# Designing a minibinder against BolA

The target is the BolA protein from Agaricomycotina, or possibly one domain of it.

Target sequence: MAAKLRANLAIEHLEITDTSANCGSSFALVIVSPDFARKMTLARHKLVNQILAEEITQLHAFSQKTLTPEQWAKERGA

Starting binder: MSEEVRRLAKRIISTMEEMLEKVRDKEAARFFVRLHGKFMMRAVEEGNEEVLRKLLAYVREVFREELAEQQ

The predicted pose of the binder on its target:
């Protein structure tokens, strides 16, 4: 997962959380990339979902939070 | 199928229908609904209420964010 994302996006920060009690079947992502600038939420999610299309088919659940570096800095403290 | 699974699935479907109606980027909305609809159907088949609750919350949040950005 992480290698494919880094190959396709400029990633400033990446968090991958197993949400399946360590069963490896469900994940939540936080992705910080300048490539998300000028894209709305659904377009950002579509881009990520297309990059990870093969991996996602094996999952039971998948969610993501897609932020620009500016949005990420704001969330950590303004 | 349990009553709670059916109730959660109905709420997810209703939210997805609103997304398809109200979101301007129809292609992105359809892609999202198609993908997460598969997750919903699998969770229903497995009777997994926890996955359905998390999916409902996630779908609602994505919809809310997209609508806010459309302004």
């Amino acid at each position: 997962m992480a290698a494919k994302l880094r190959a396709n996006l400029a990633i400033e920060h990446l968090e991958i959380t197993d949400t399946s009690a360590n069963c490896g079947s469900s994940f939540a992502l936080v992705i910080v990339s300048p490539d998300f600038a000028r894209k709305m939420t659904l377009a950002r999610h579509k881009l990520v979902n297309q990059i990870l299309a093969e991996e996602i088919t094996q999952l039971h659940a998948f969610s993501q939070k897609t932020l620009t570096p500016e949005q990420w800095a704001k969330e950590r403290g303004a | 199928m349990s009553e709670e699974v059916r109730r959660l699935a109905k709420r997810i479907i209703s939210t997805m229908e609103e997304m398809l109606e109200k979101v301007r980027d129809k292609e992105a909305a359809r892609f999202f609904v198609r993908l997460h609809g598969k997750f919903m159907m699998r969770a229903v088949e497995e009777g997994n209420e926890e996955v359905l609750r998390k999916l409902l919350a996630y779908v609602r949040e994505v919809f809310r964010e997209e609508l806010a950005e459309q302004q």

All structures and binding effects described here come from computer prediction, not from laboratory measurement.

## 1. Arg42→Met + Glu66→Lys

What happens when the starting binder takes Arg42→Met + Glu66→Lys?

Result: Computed binding goes down sharply, so the starting design stays. Binder Arg42, on helix 2, normally hydrogen-bonds to target His60 and the Leu59 backbone, while binder Glu66, on helix 3, bonds to the backbone of target Thr41 and Leu42. Neither replacement is likely to reproduce those bonds, but the variant cannot be placed reliably, and the two effects cannot be separated.

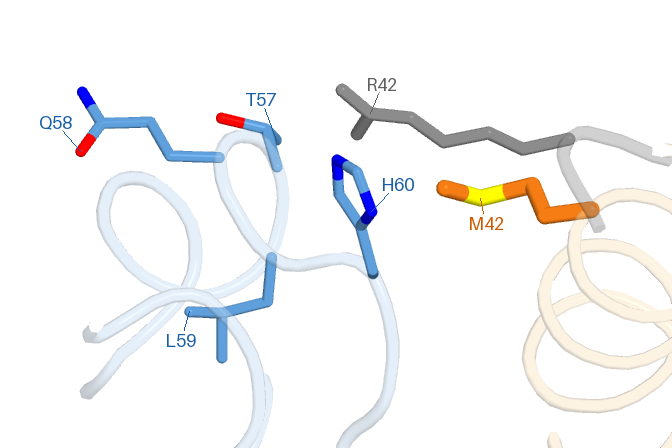
Arg42→Met near target Thr57, Gln58, Leu59 and His60, with the old side chain gray, the new one orange and target residues blue. Dashes in these pictures mark polar contacts in a single prediction; only those that persist from model to model count as bonds in the text.

## 2. Ala28→Ser

Does adding a hydroxyl to helix 2 through Ala28→Ser matter?

Result: Predicted affinity is about the same, and alanine stays. Both small side chains rest against target Leu42, and the hydroxyl finds no new partner there.

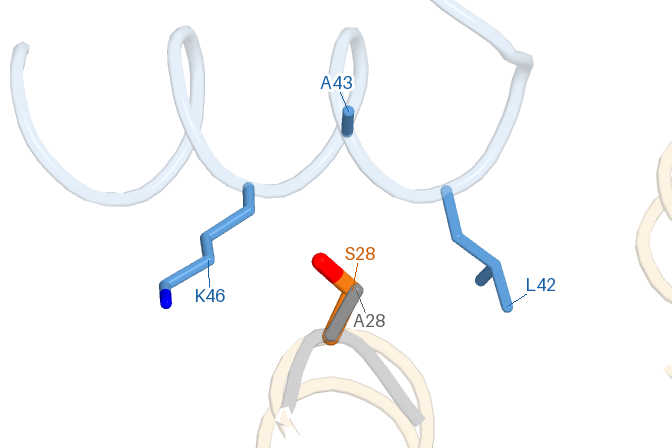
Ala28→Ser beside target Leu42, Ala43 and Lys46.

## 3. Phe32→Tyr + Val62→Leu

How does the binder respond to the larger side chains of Phe32→Tyr + Val62→Leu?

Result: The variant is far inferior by the score and is dropped. Tyrosine keeps phenylalanine's contact with target Leu42, but leucine at 62 loses valine's, retaining only target His45. Binder Glu65 also leaves target Thr41. The packing around Leu42 may be sensitive to shape, though either change could be responsible.

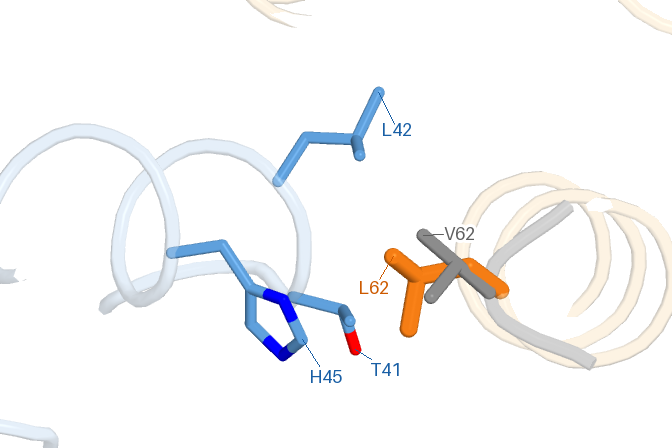
Val62→Leu beside target Thr41, Leu42 and His45.

## 4. Phe31→Asn + Val51→Ile

What follows from Phe31→Asn + Val51→Ile, on helices 2 and 3?

Result: Predicted affinity is higher, making this the best design so far. Binder Phe31 lay against target Lys46, Asn49 and Gln50. Asparagine keeps the Lys46 contact and hydrogen-bonds to Asn49, which binder Leu35 stops touching. An amide plausibly suits this polar patch better than an aromatic ring. Position 51 only grazes the target with either residue, but its contribution cannot be excluded.

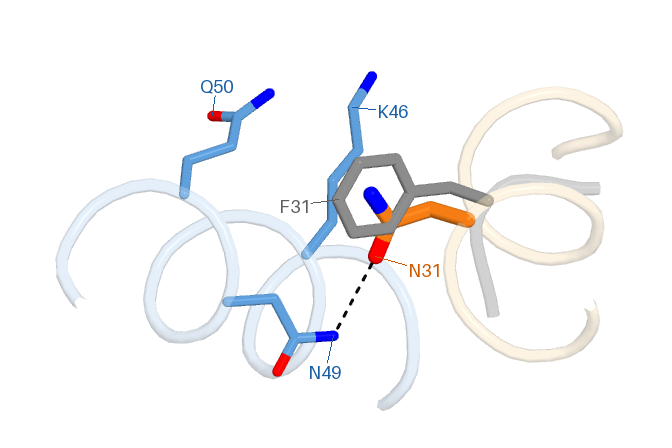
Phe31→Asn beside target Lys46, Asn49 and Gln50.

## 5. Ala28→Asp + Glu46→Pro

What do Ala28→Asp + Glu46→Pro, both in helix 2, do to this design?

Result: Computed binding goes down, and neither change is kept. Binder Asp28 gains a salt bridge to target Lys46, but binder Asn31 loses its contacts with Lys46 and Asn49, and binder Met19 leaves target Leu42. Those losses may outweigh the bridge, and proline could also distort the helix.

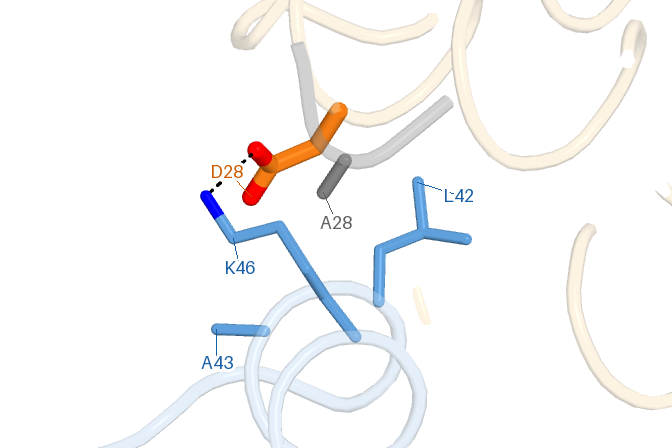
Ala28→Asp beside target Leu42, Ala43 and Lys46.

## 6. Val59→Ala

Does trimming a helix 3 side chain with Val59→Ala make a difference?

Result: The change is predicted to boost binding and joins the best design so far. Neither residue touches the target consistently, and binder Glu65 loses its contact with target Thr41, so the contacts do not explain the gain. Alanine's greater preference for helices is one possible reason.

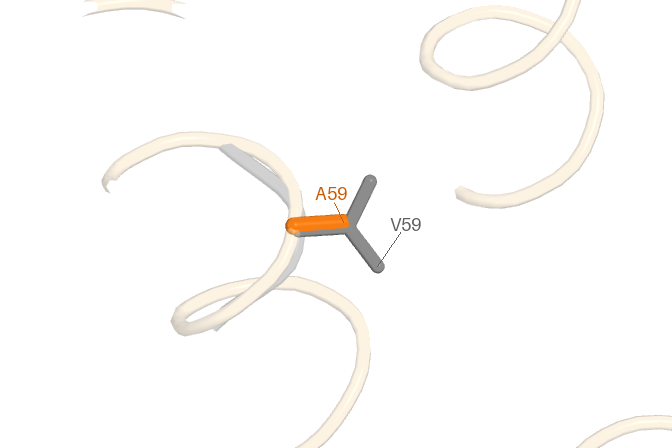
Val59→Ala, with no target residue close enough to draw.

## 7. Glu27→Asp + Ala28→Ser

How do the neighboring changes Glu27→Asp + Ala28→Ser fare?

Result: Computed binding holds roughly steady, and the pair is not adopted. The shorter Asp27 gives up the salt bridge to target Lys46, while Ser28 still meets target Leu42. Binder Leu35 and Phe39 pick up target Asn49 and Ile56, respectively, so the bridge is either dispensable or compensated for.

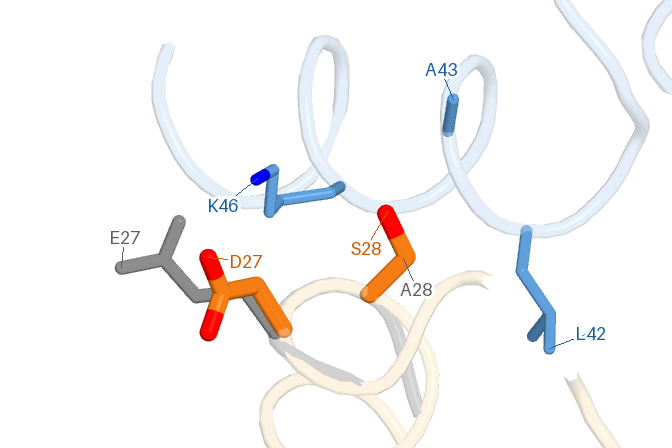
Glu27→Asp + Ala28→Ser beside target Leu42, Ala43 and Lys46.

## 8. Glu27→Asp + Ala29→Leu

What if the pairing is Glu27→Asp + Ala29→Leu?

Result: Predicted affinity is much lower, and the variant is set aside. Here Asp27 keeps the bridge to target Lys46. Leu29 presses against target Leu42, which alanine only brushed, while binder Met19 loses that contact and binder Arg42 loses its hydrogen bond to target His60. Since Asp27 was tolerated in variant 7, leucine is the likelier cause.

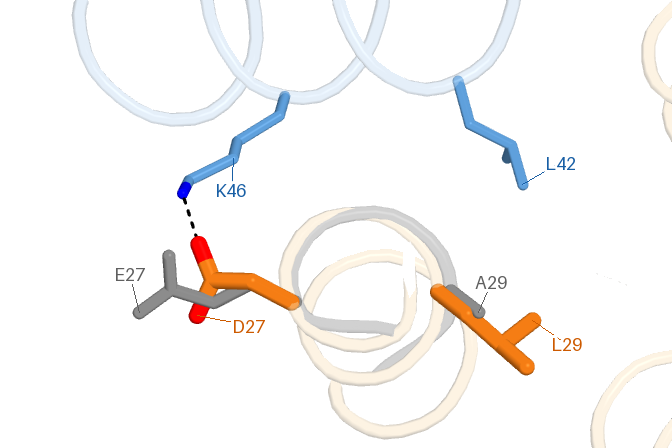
Glu27→Asp + Ala29→Leu beside target Leu42 and Lys46.

## 9. Phe39→Ile + Val62→Ile

What is the effect of two isoleucines, Phe39→Ile + Val62→Ile?

Result: The variant is about level by the score and is not kept. Ile39 retains target His60 and Ala61 but lacks the ring's reach to Leu59 and Phe62. Ile62 holds target Leu42 and His45 and adds Thr41. Binder Leu35 gains target Phe62, while binder Arg42 and Tyr58 lose some contact, so gains and losses may cancel.

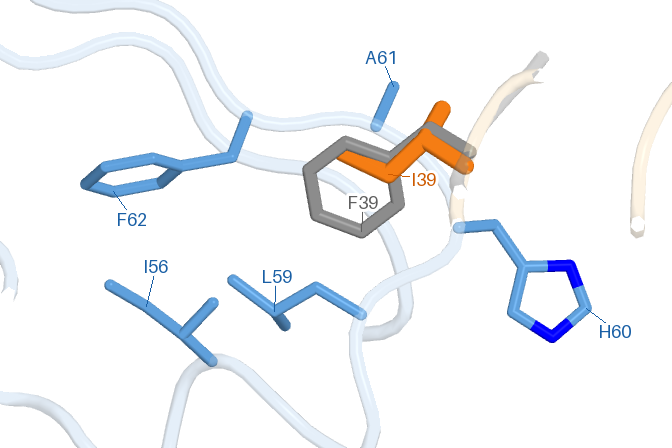
Phe39→Ile beside target Ile56, Leu59, His60, Ala61 and Phe62.

## 10. Lys38→Arg

Does Lys38→Arg, exchanging positive side chains on helix 2, alter the prediction?

Result: Predicted affinity is essentially unchanged, so lysine stays. Lysine has no lasting target contact and arginine merely skims target Ile56 and Thr57, suggesting a peripheral position.

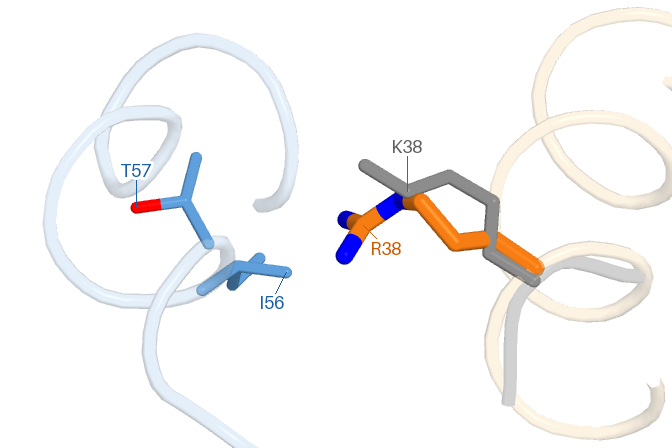
Lys38→Arg near target Ile56 and Thr57.

## 11. Ala29→Leu

What does Ala29→Leu do alone?

Result: It is predicted to diminish binding greatly and is rejected, which supports its role in variant 8. Leucine again meets target Leu42, and binder Ala28, Tyr58 and Glu65 gain contacts too, so the contacts do not explain the drop. The extra bulk may strain the binder's own packing.

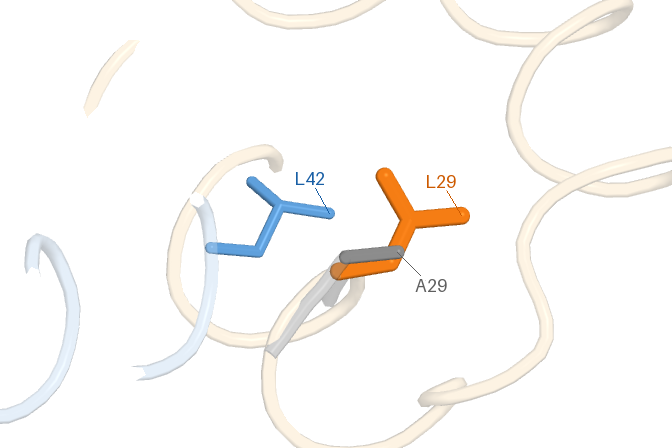
Ala29→Leu beside target Leu42.

## 12. Val23→Phe + Tyr58→Thr

How does Val23→Phe + Tyr58→Thr, adding a ring in a loop and removing one from helix 3, compare?

Result: This variant is inferior by the score and is discarded. Phe23 touches target Leu42 as valine did. Binder Tyr58 lay against target His45 and Ser63 and hydrogen-bonded to His45 and the Gln64 backbone, whereas threonine scarcely reaches Ser63. Binder Met19, Val62 and Gln70 also lose contacts. The missing tyrosine is a plausible cause, though it is not tested alone.

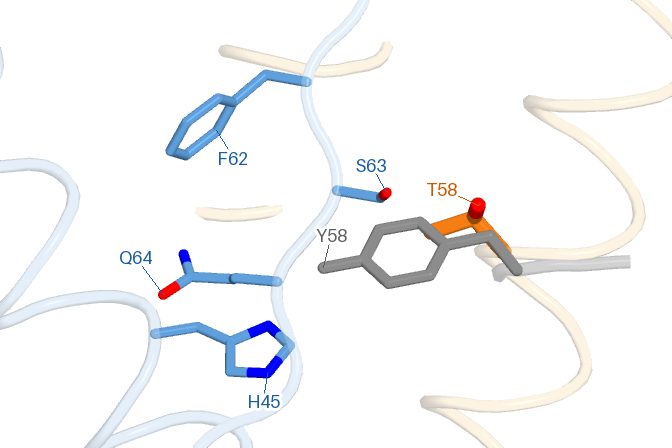
Tyr58→Thr beside target His45, Phe62, Ser63 and Gln64.

## 13. Glu27→Arg + Glu46→Arg

What comes of reversing two charges with Glu27→Arg + Glu46→Arg?

Result: Computed binding hardly moves, and both glutamates stay. Position 27 loses its salt bridge to target Lys46, again suggesting that the bridge is optional. Binder Arg46 settles against target His60 while binder Arg42 lets go of it, perhaps an even trade.

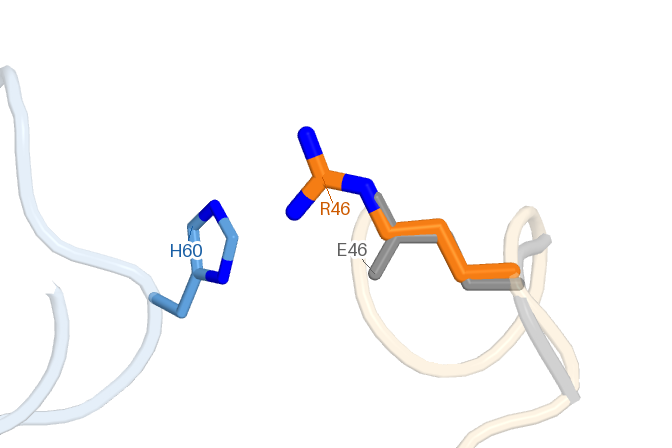
Glu46→Arg beside target His60.

## 14. Val62→Asp

How does a negative charge on helix 3, from Val62→Asp, affect the design?

Result: Predicted affinity is far lower, so valine remains. Aspartate nearly loses touch with target Leu42 and His45. Binder Phe32 also parts from Leu42, and binder Tyr58 from His45. A charge probably disrupts this largely nonpolar cluster, and a new hydrogen bond from binder Lys54 to the target Thr19 backbone does not make up for it.

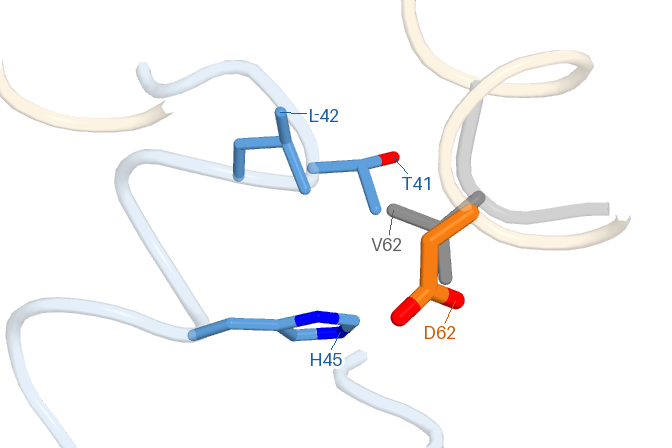
Val62→Asp beside target Thr41, Leu42 and His45.

## 15. Ile51→Val + Glu66→Leu

What happens with Ile51→Val + Glu66→Leu, both on helix 3?

Result: Computed binding goes down steeply, and both changes are dropped. No dependable bound arrangement emerges. Valine at 51 was compatible with the starting complex, so suspicion falls on Leu66, whose side chain cannot hydrogen-bond to the backbone of target Thr41 and Leu42. Variant 1, which also replaced Glu66, fits this reading.

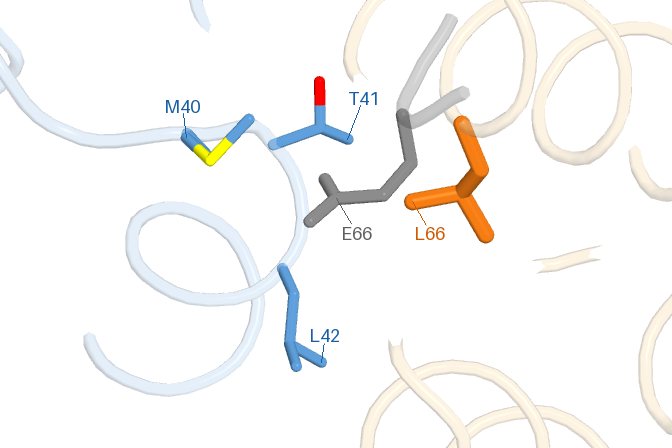
Glu66→Leu beside target Met40, Thr41 and Leu42.

## 16. Leu35→Lys

What does Leu35→Lys do in the middle of helix 2?

Result: The variant is far inferior by the score, and leucine is retained. Binder Leu35 rests on target Ile56, whereas with lysine the binder's placement becomes uncertain. Burying a charge against that hydrophobic side chain is probably costly.

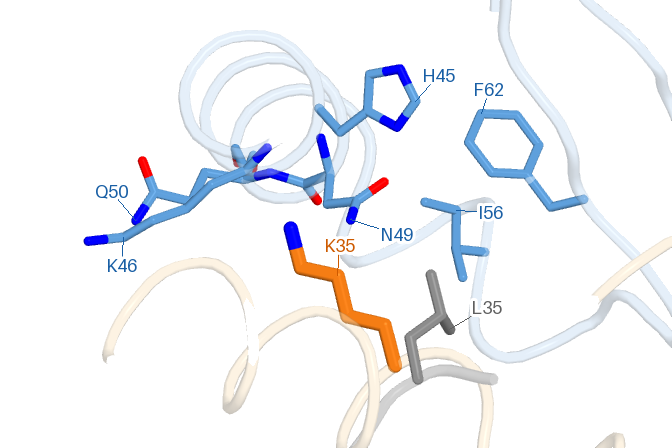
Leu35→Lys laid onto the earlier design's pose, near target His45, Lys46, Asn49, Gln50, Ile56 and Phe62.

## What the predictions favor

The best design overall carries Phe31→Asn + Val51→Ile + Val59→Ala, and its predicted affinity is far higher than the starting binder's, with a confidently modelled interface.

Final binder: MSEEVRRLAKRIISTMEEMLEKVRDKEAARNFVRLHGKFMMRAVEEGNEEILRKLLAYAREVFREELAEQQ

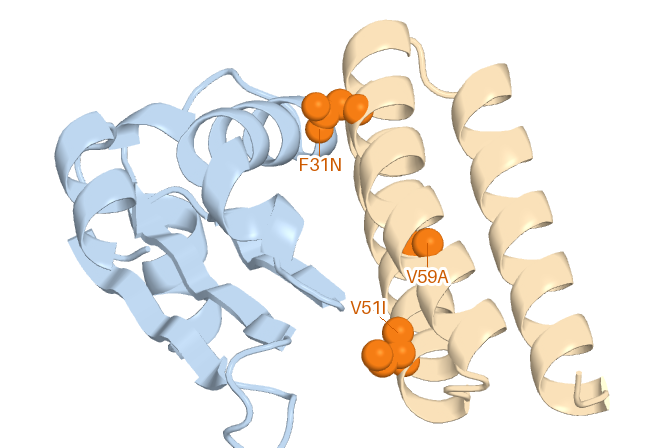
The final complex, with the target pale blue, the binder pale orange and side chains that differ from the start as orange spheres.

The predictions favor a nonpolar cradle for target Leu42, formed by binder Met19, Val23, Ala28, Phe32 and Val62. Hydrophobic contact continues with binder Leu35 on target Ile56 and binder Phe39 across target Leu59 to Phe62. Serine is tolerated at 28, as are isoleucines at 39 and 62 together.

Around this core, they favor hydrogen-bonding side chains: binder Glu66 for the target backbone at Thr41 and Leu42, Glu69 for target Thr41, Tyr58 for target His45 and Gln64, Arg42 for target Leu59 and His60, and probably Asn31 for target Asn49. The salt bridge to target Lys46 appears less important.

Alanine is preferred to valine at binder position 59 and to leucine at 29. The predictions argue against lysine at 35, aspartate at 62 and, on the evidence of paired changes, replacing Glu66 or Tyr58.